# Side-chain substitutions in an antibody Fv designed against an Aquirufa DUF2188 domain-containing protein

Target, the DUF2188 domain-containing protein from Aquirufa (possibly one domain of it): MTKKSNHVVPTLSGGWSVKKLGTSKAIRNFDSQEKAIEYGQKLSQNQKTDFYIHKKNGMVQNKYSFSTNK

Starting Fv, with heavy (H:) and light (L:) chains each numbered sequentially: VH: EVQLVESGAEVKKPGSSVKVSCKASGGTFRNSAISWVRQAPGQGLEWMGRIILIPDDIRYAQKFQGRVTITADESTSTAYMELSSLRSEDTAVYYCARSPWFLPDELDEYWGQGTTVTVSS VL: QSALTQPASVSGSLGQSVTISCTGTSSDVGKGDYVSWYQQHPGKAPNLMIYDDDRASGVSNRFSGSKSGNTASLTISGLQAEDEADYYCSSEADDDTDVFGGGTKLTVL

Predicted starting complex, target first:
Amino acid sequence: MTKKSNHVVPTLSGGWSVKKLGTSKAIRNFDSQEKAIEYGQKLSQNQKTDFYIHKKNGMVQNKYSFSTNK
Amino acid sequence: EVQLVESGAEVKKPGSSVKVSCKASGGTFRNSAISWVRQAPGQGLEWMGRIILIPDDIRYAQKFQGRVTITADESTSTAYMELSSLRSEDTAVYYCARSPWFLPDELDEYWGQGTTVTVSS
Amino acid sequence: QSALTQPASVSGSLGQSVTISCTGTSSDVGKGDYVSWYQQHPGKAPNLMIYDDDRASGVSNRFSGSKSGNTASLTISGLQAEDEADYYCSSEADDDTDVFGGGTKLTVL
């Protein structure tokens, strides 16, 4: 069973969202990428899934794996 | 405005393959999720798979694993679905759907007009 | 294989309310964060009505979605003739794919 990853992505309003892969609805919105990263990393550690950080242009900045599947 | 235009109807023989195209316009293609859904005559909707370009992620329904291939060409804003080893039960209308993923999209989900594929012996 | 179960048909009179249910196994509906509802008129592509508990743009407030446990519900109030259509729910499956319910034909009497 493959869990969907969590992502920190930019928003049209200039803020940041934490979203599950491919969904349009945010789990939570933030004014800064730093706060979104803090939340999204903790969430992904608890869920034991991959965690992606995106740049303002949408491209992937970083990927972290917290999966128990090594 | 986002539009999805699918390729034309196809008539195929059993054992052959079909490749349906889905050209997107009026929105950001790279930041979208493109799904493929089919509907046999008189039947319900059946999810086939989805491609996400950022990050690269492709998922297939287990029923179609090994027979379906979904690809995309960013330069033409076009997604493709290829179904191989066709059987009569693959006769259906094949839809593509584009869902917002992130930037610049708080837009709604859009569907192509459907491509009728008829598999007859 | 996970499945979403919908009643095959429901009916209601003009002006009344109806509710269409969508029940999964404990791993489908209870695990999926989002249940979507689609409307399909004959010969047309499906149209997204509800994503989780949000209405898609342009969708009347007569349509609402809710979820409790393993059951999601679409409620249509103030039934109108144009509401007569097929309705599908959709959710995530355990294997990180999506699944549709079998569909419900709504008849407006």

All structures described here, and all gains, losses and ties in binding, are computed rather than measured.

## CDR-H2 and target Met59

The first step substitutes H:Ile54→Tyr in the starting design, where the isoleucine rests against target Met59. Predicted binding is reduced, so the starting design remains the template, the best design so far and the basis of the next step. The variant cannot be placed reliably on the target, although a plausible reading is that the site suits a compact aliphatic group better than a long, polar-tipped ring.

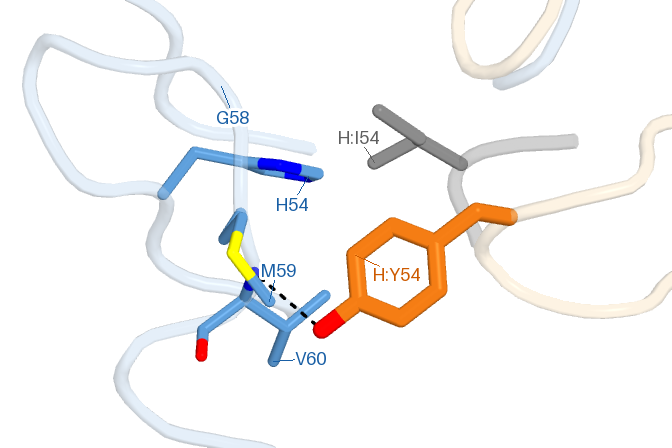
H:Ile54→Tyr near target Gly58, Met59 and Val60, with the old side chain in gray, the new one in orange and target residues in blue. These views use one predicted model apiece and draw its polar contacts as dashes; a bond that most other predictions lack is treated as absent in the text.

## The light chain and the target's lysines

L:Tyr34→Gly removes a CDR-L1 ring that lies against target Thr23 and Lys25 and hydrogen-bonds to the Lys25 backbone. Predicted binding is essentially unchanged, and the template keeps its tyrosine. Glycine makes no persistent contact, which suggests that the tyrosine's interactions bring little net benefit.

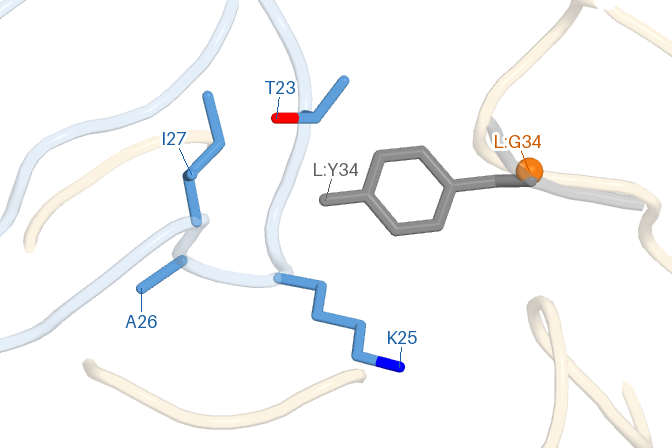
L:Tyr34→Gly beside target Thr23, Lys25 and Ala26.

In CDR-L3, L:Glu92→Gln neutralizes a residue that touches target Lys4 and forms salt bridges with Lys4 and Lys20. Predicted affinity is higher, and the variant becomes the template. Glutamine gives up both bridges but stays against Lys4 and hydrogen-bonds to it. An amide costs less to withdraw from water than a carboxylate, which may outweigh the lost charge pairing.

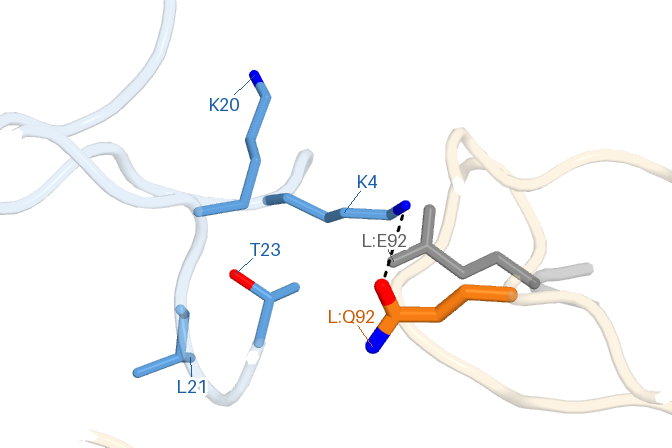
L:Glu92→Gln with target Lys4 and Lys20.

## CDR-H3 around target Val9 and Leu12

The next step combines H:Phe102→Tyr/H:Pro104→Phe. In the template, the phenylalanine contacts target Val9 and Gly58, and the proline contacts target Leu12. The pair outperforms the template in silico and is carried forward.

H:Tyr102 retains both contacts and adds a hydrogen bond to the Gly58 backbone, while H:Phe104 lies against target Ser24 and H:Asp105 takes over at Leu12. H:Trp101 loses Val9, and H:Arg59 loses its hydrogen bond to the backbone of target Thr2. The gain could reflect the new bond, the new ring or a loop freed from proline's constraint, so neither substitution can be credited alone.

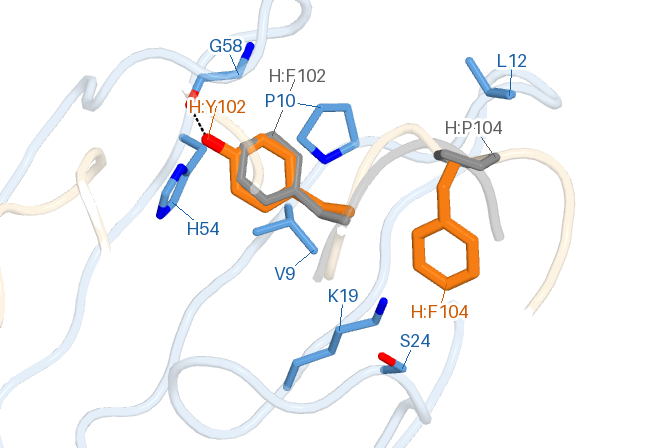
H:Phe102→Tyr/H:Pro104→Phe among target Val9, Leu12, Ser24 and Gly58.

H:Asp105→Glu lengthens the side chain now touching target Leu12 by one methylene. The predicted effect is strongly negative, and aspartate stays. Glutamate contacts target Thr11 and Leu12 and hydrogen-bonds to Thr11 and Ser13. Elsewhere, H:Trp101 and H:Leu107 gain contacts with target Val9 and Ser24, while H:Arg30 and L:Asp52 lose their packing against target Met59 and Lys25. Such scattered changes suggest that the new bonds come at the price of shifting the whole Fv.

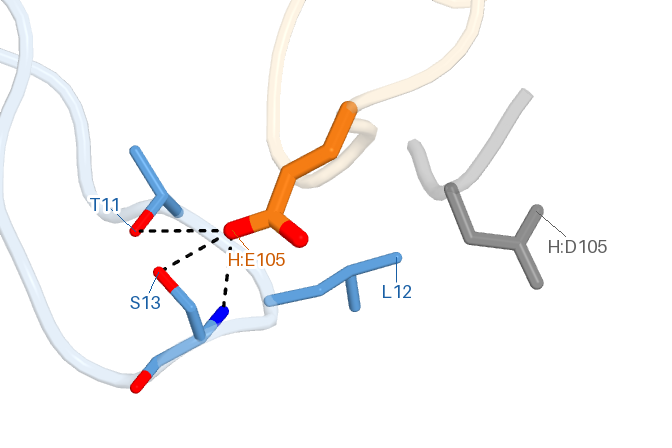
H:Asp105→Glu near target Thr11, Leu12 and Ser13, with the old binder superimposed on the new pose.

## CDR-H1 and CDR-L1

H:Arg30→Leu replaces a CDR-H1 arginine that leans on target Met59. Predicted affinity is about the same, and the substitution is not adopted. Although leucine is chemically suited to a methionine neighbor, it finds no stable contact, so the arginine's packing appears dispensable.

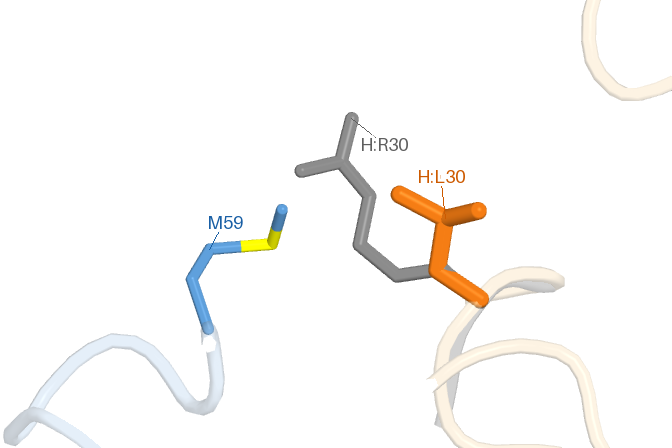
H:Arg30→Leu and target Met59.

L:Asp33→Thr removes a CDR-L1 carboxylate that pairs with target Lys4. The predicted effect is neutral, leaving the template as it is. Threonine has no lasting contact, while H:Arg59 regains its bond to the target Thr2 backbone. Either that bond compensates, or the salt bridge is worth little, as is common for charge pairs exposed to water.

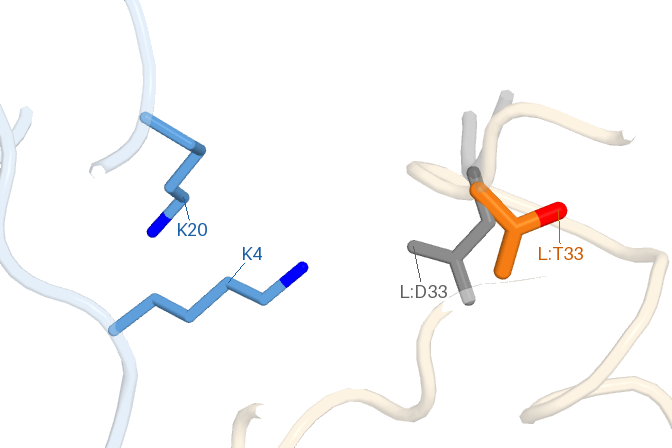
L:Asp33→Thr with target Lys4 and Lys20.

## CDR-H3 and the target's strands

H:Leu103→Trp enlarges a side chain that sits against target Pro10, Thr11 and Leu12. Predicted binding is sharply reduced, and leucine is retained. Tryptophan keeps Pro10, adding a backbone-to-backbone hydrogen bond there, but leaves Thr11 and Leu12 for target Asn57, Gly58 and a bond to the Lys56 backbone. L:Tyr34 also loses target Thr23. The indole seems too large for the leucine's site, and its alternative contacts apparently do not compensate.

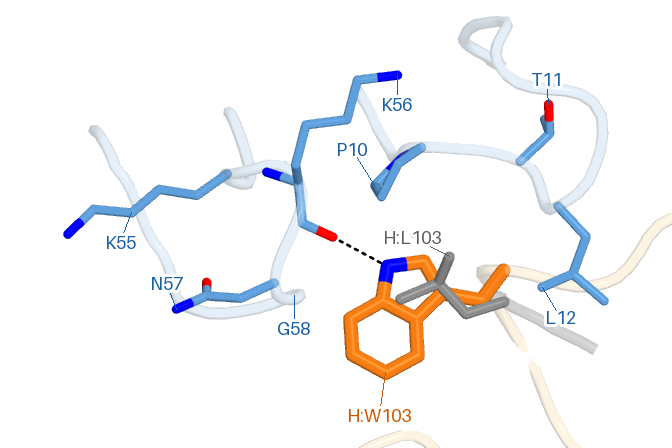
H:Leu103→Trp with target Pro10 to Leu12 and Lys55 to Gly58.

H:Trp101→Tyr shrinks the ring of a residue that covers target His7, Leu21 and Gly22 and makes a backbone hydrogen bond with Lys19. The variant underperforms by a wide margin in silico and is set aside. Tyrosine holds no consistent contact, H:Tyr102 loses its packing against target Val9 and Gly58, and H:Leu103 loses target Pro10. The broad indole therefore probably anchors this whole stretch of the loop.

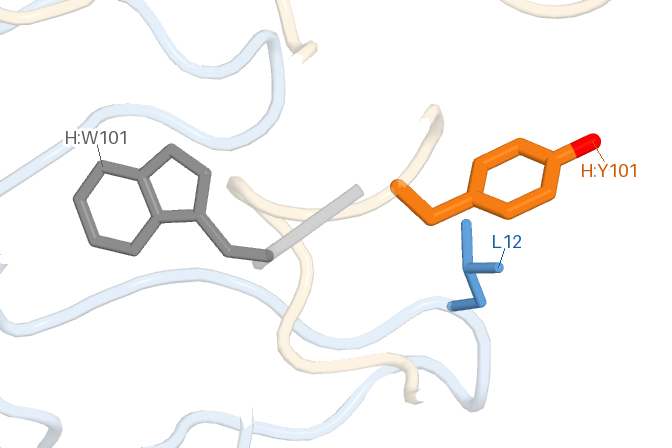
H:Trp101→Tyr and target Leu12, with the old binder superimposed on the new pose.

H:Tyr102→Leu exchanges a ring that touches target Val9 and Gly58, and bonds to the Gly58 backbone, for a branched aliphatic group. Predicted binding is improved, making this the new template. Leucine settles against target Val9 and His54. H:Trp101 gains target Lys20 and H:Arg59 recovers its bond to the target Thr2 backbone, while H:Arg30 leaves target Met59. The smaller side chain may let the loop seat more closely, a fit that seems to matter more than the lost hydrogen bond.

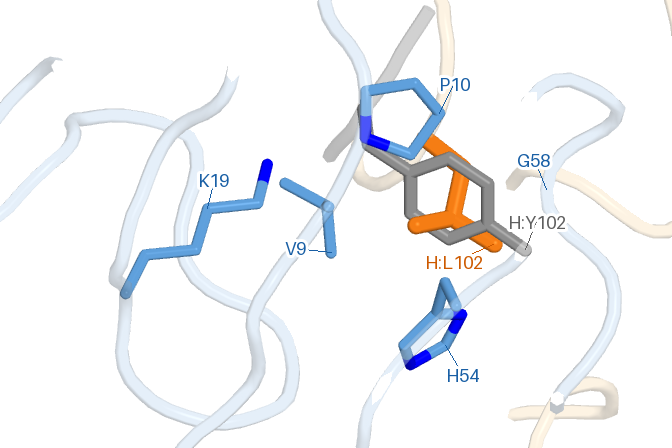
H:Tyr102→Leu among target Val9, His54 and Gly58.

H:Pro100→Ser alters a residue that makes a backbone hydrogen bond with target Ser24. The substitution is expected to reduce affinity, so proline remains. Serine does not engage the target consistently, though H:Leu102 picks up target Gly58. Since serine offers the same backbone carbonyl, proline's advantage is probably the rigidity that holds it in position.

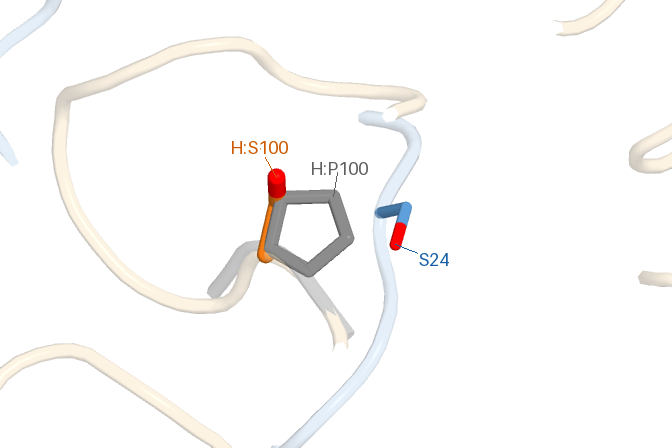
H:Pro100→Ser beside target Ser24.

## CDR-H2, CDR-H3 and the acidic light-chain loops

H:Pro55→Trp/H:Leu102→Gln changes two nonpolar contacts, the CDR-H2 proline against target His7, Leu21 and Tyr52, and the leucine against target Val9 and His54. Predicted affinity is much lower, and neither substitution is kept. No dependable model of the complex emerges. Tryptophan may crowd the proline's site and glutamine may bury an unsatisfied amide, but their effects cannot be separated.

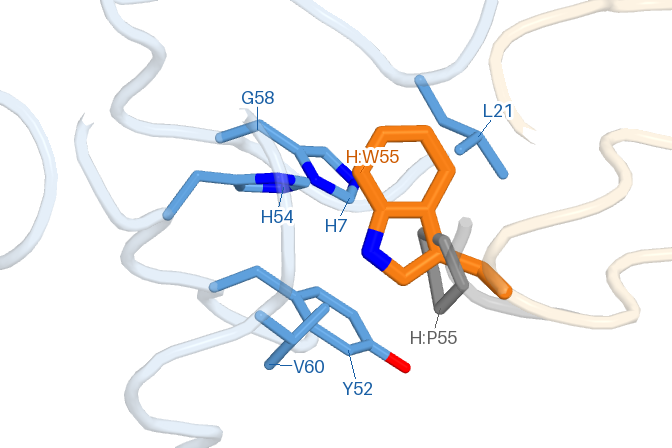
H:Pro55→Trp near target His7, Leu21 and Tyr52, with the variant superimposed on the template's pose.

L:Asp52→Phe places a hydrophobic ring where a CDR-L2 aspartate both touches target Lys25 and forms a salt bridge with it. The predicted effect is large and negative, and the template stands. The variant's binding orientation is uncertain, so contacts offer no explanation. Lost charge pairing and added bulk beside the lysine are both possible causes.

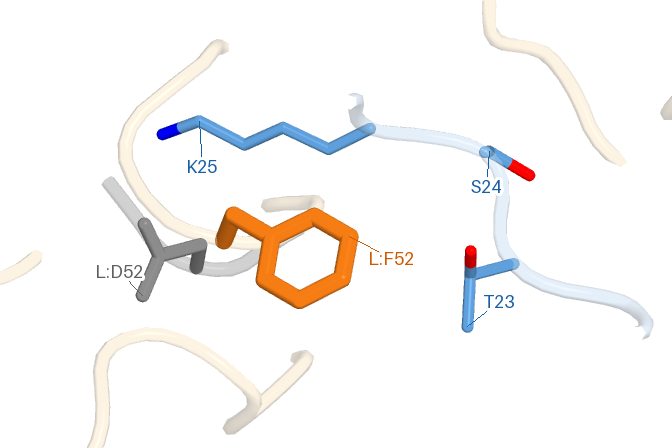
L:Asp52→Phe near target Thr23, Ser24 and Lys25, with the variant superimposed on the template's pose.

H:Leu102→Phe/L:Asp54→Lys restores the original ring where leucine meets target Val9 and His54, and reverses a charge paired with target Lys25. The combination underperforms in silico and is not carried forward. Phenylalanine contacts Val9 and target Gly58 instead of His54, and L:Lys54 touches Lys25 without a salt bridge. H:Trp101 loses target Lys20, and H:Leu103 trades target Asn57 for Thr11. Poorer seating of CDR-H3, repulsion between the lysines, or both could be responsible.

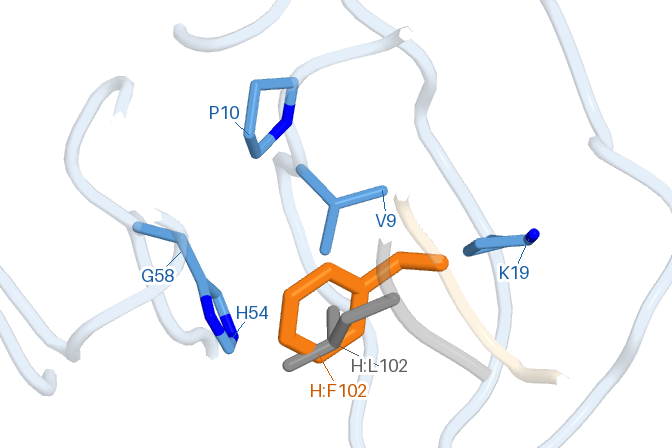
H:Leu102→Phe among target Val9, His54 and Gly58.

H:Leu107→Asp/L:Asp95→Lys puts a charge on a CDR-H3 residue that only grazes target Ser24 and reverses one in CDR-L3 that contacts target Met1. Predicted binding is greatly reduced, and the template is retained. The complex is too uncertain to assign contacts. Aspartate might disturb the packing of CDR-H3 itself, or lysine might be repelled by the target's basic N-terminal segment, but neither is tested alone.

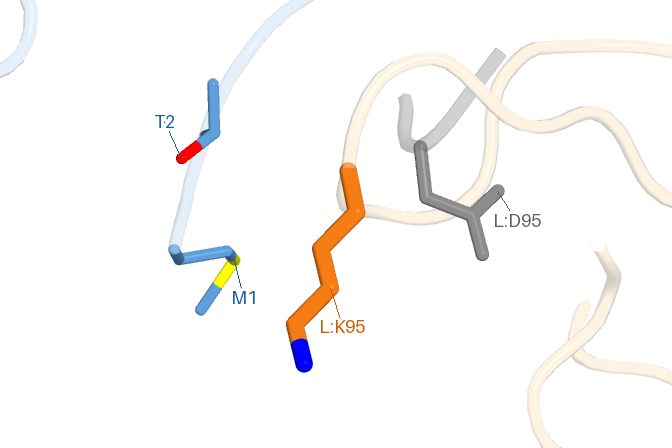
L:Asp95→Lys beside target Met1 and Thr2.

## The interface as a whole

The best design carries H:Phe102→Leu/H:Pro104→Phe/L:Glu92→Gln. Its predicted affinity is much higher than that of the starting Fv, and its interface is modelled with confidence.

Final sequence: VH: EVQLVESGAEVKKPGSSVKVSCKASGGTFRNSAISWVRQAPGQGLEWMGRIILIPDDIRYAQKFQGRVTITADESTSTAYMELSSLRSEDTAVYYCARSPWLLFDELDEYWGQGTTVTVSS VL: QSALTQPASVSGSLGQSVTISCTGTSSDVGKGDYVSWYQQHPGKAPNLMIYDDDRASGVSNRFSGSKSGNTASLTISGLQAEDEADYYCSSQADDDTDVFGGGTKLTVL

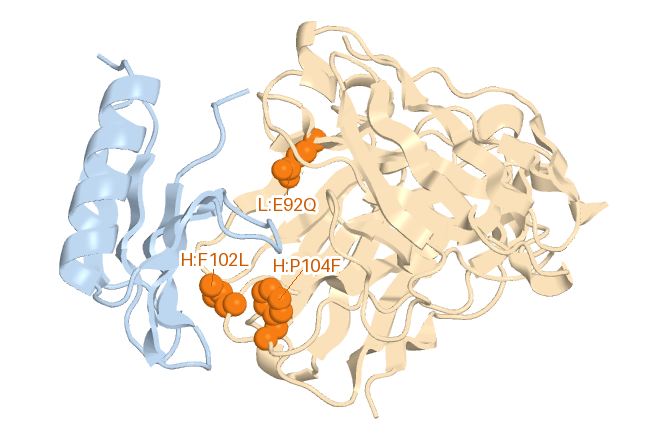
The final complex, with the target in pale blue, the Fv in pale orange and side chains that differ from the start as orange spheres.

The predictions favor a closely fitted, nonpolar heavy-chain surface over the target's strands and adjoining loops. Its apparent anchor is H:Trp101, spanning target His7 and Lys19 to Gly22. Beside it they favor a rigid H:Pro100 and medium-sized aliphatic side chains, with H:Leu102 on target Val9 and His54 and H:Leu103 on target Pro10 and Leu12. The short H:Asp105 is preferred to glutamate, while H:Phe104 is supported only as half of a pair. CDR-H2 extends this surface, with H:Ile54 on target Met59 and H:Pro55 on target His7, Leu21 and Tyr52.

On the light chain, the predictions favor a neutral hydrogen-bonding L:Gln92 at target Lys4 and an intact acidic run, L:Asp52 to L:Asp54, at target Lys25. H:Arg30, L:Asp33 and L:Tyr34 each tolerate the one replacement tried. The predictions argue against shrinking the tryptophan anchor, putting large rings in place of H:Ile54, H:Leu103 or L:Asp52 and, less certainly, adding positive charge opposite this lysine-rich target. Extra hydrogen bonds are not expected to help when they displace the existing packing.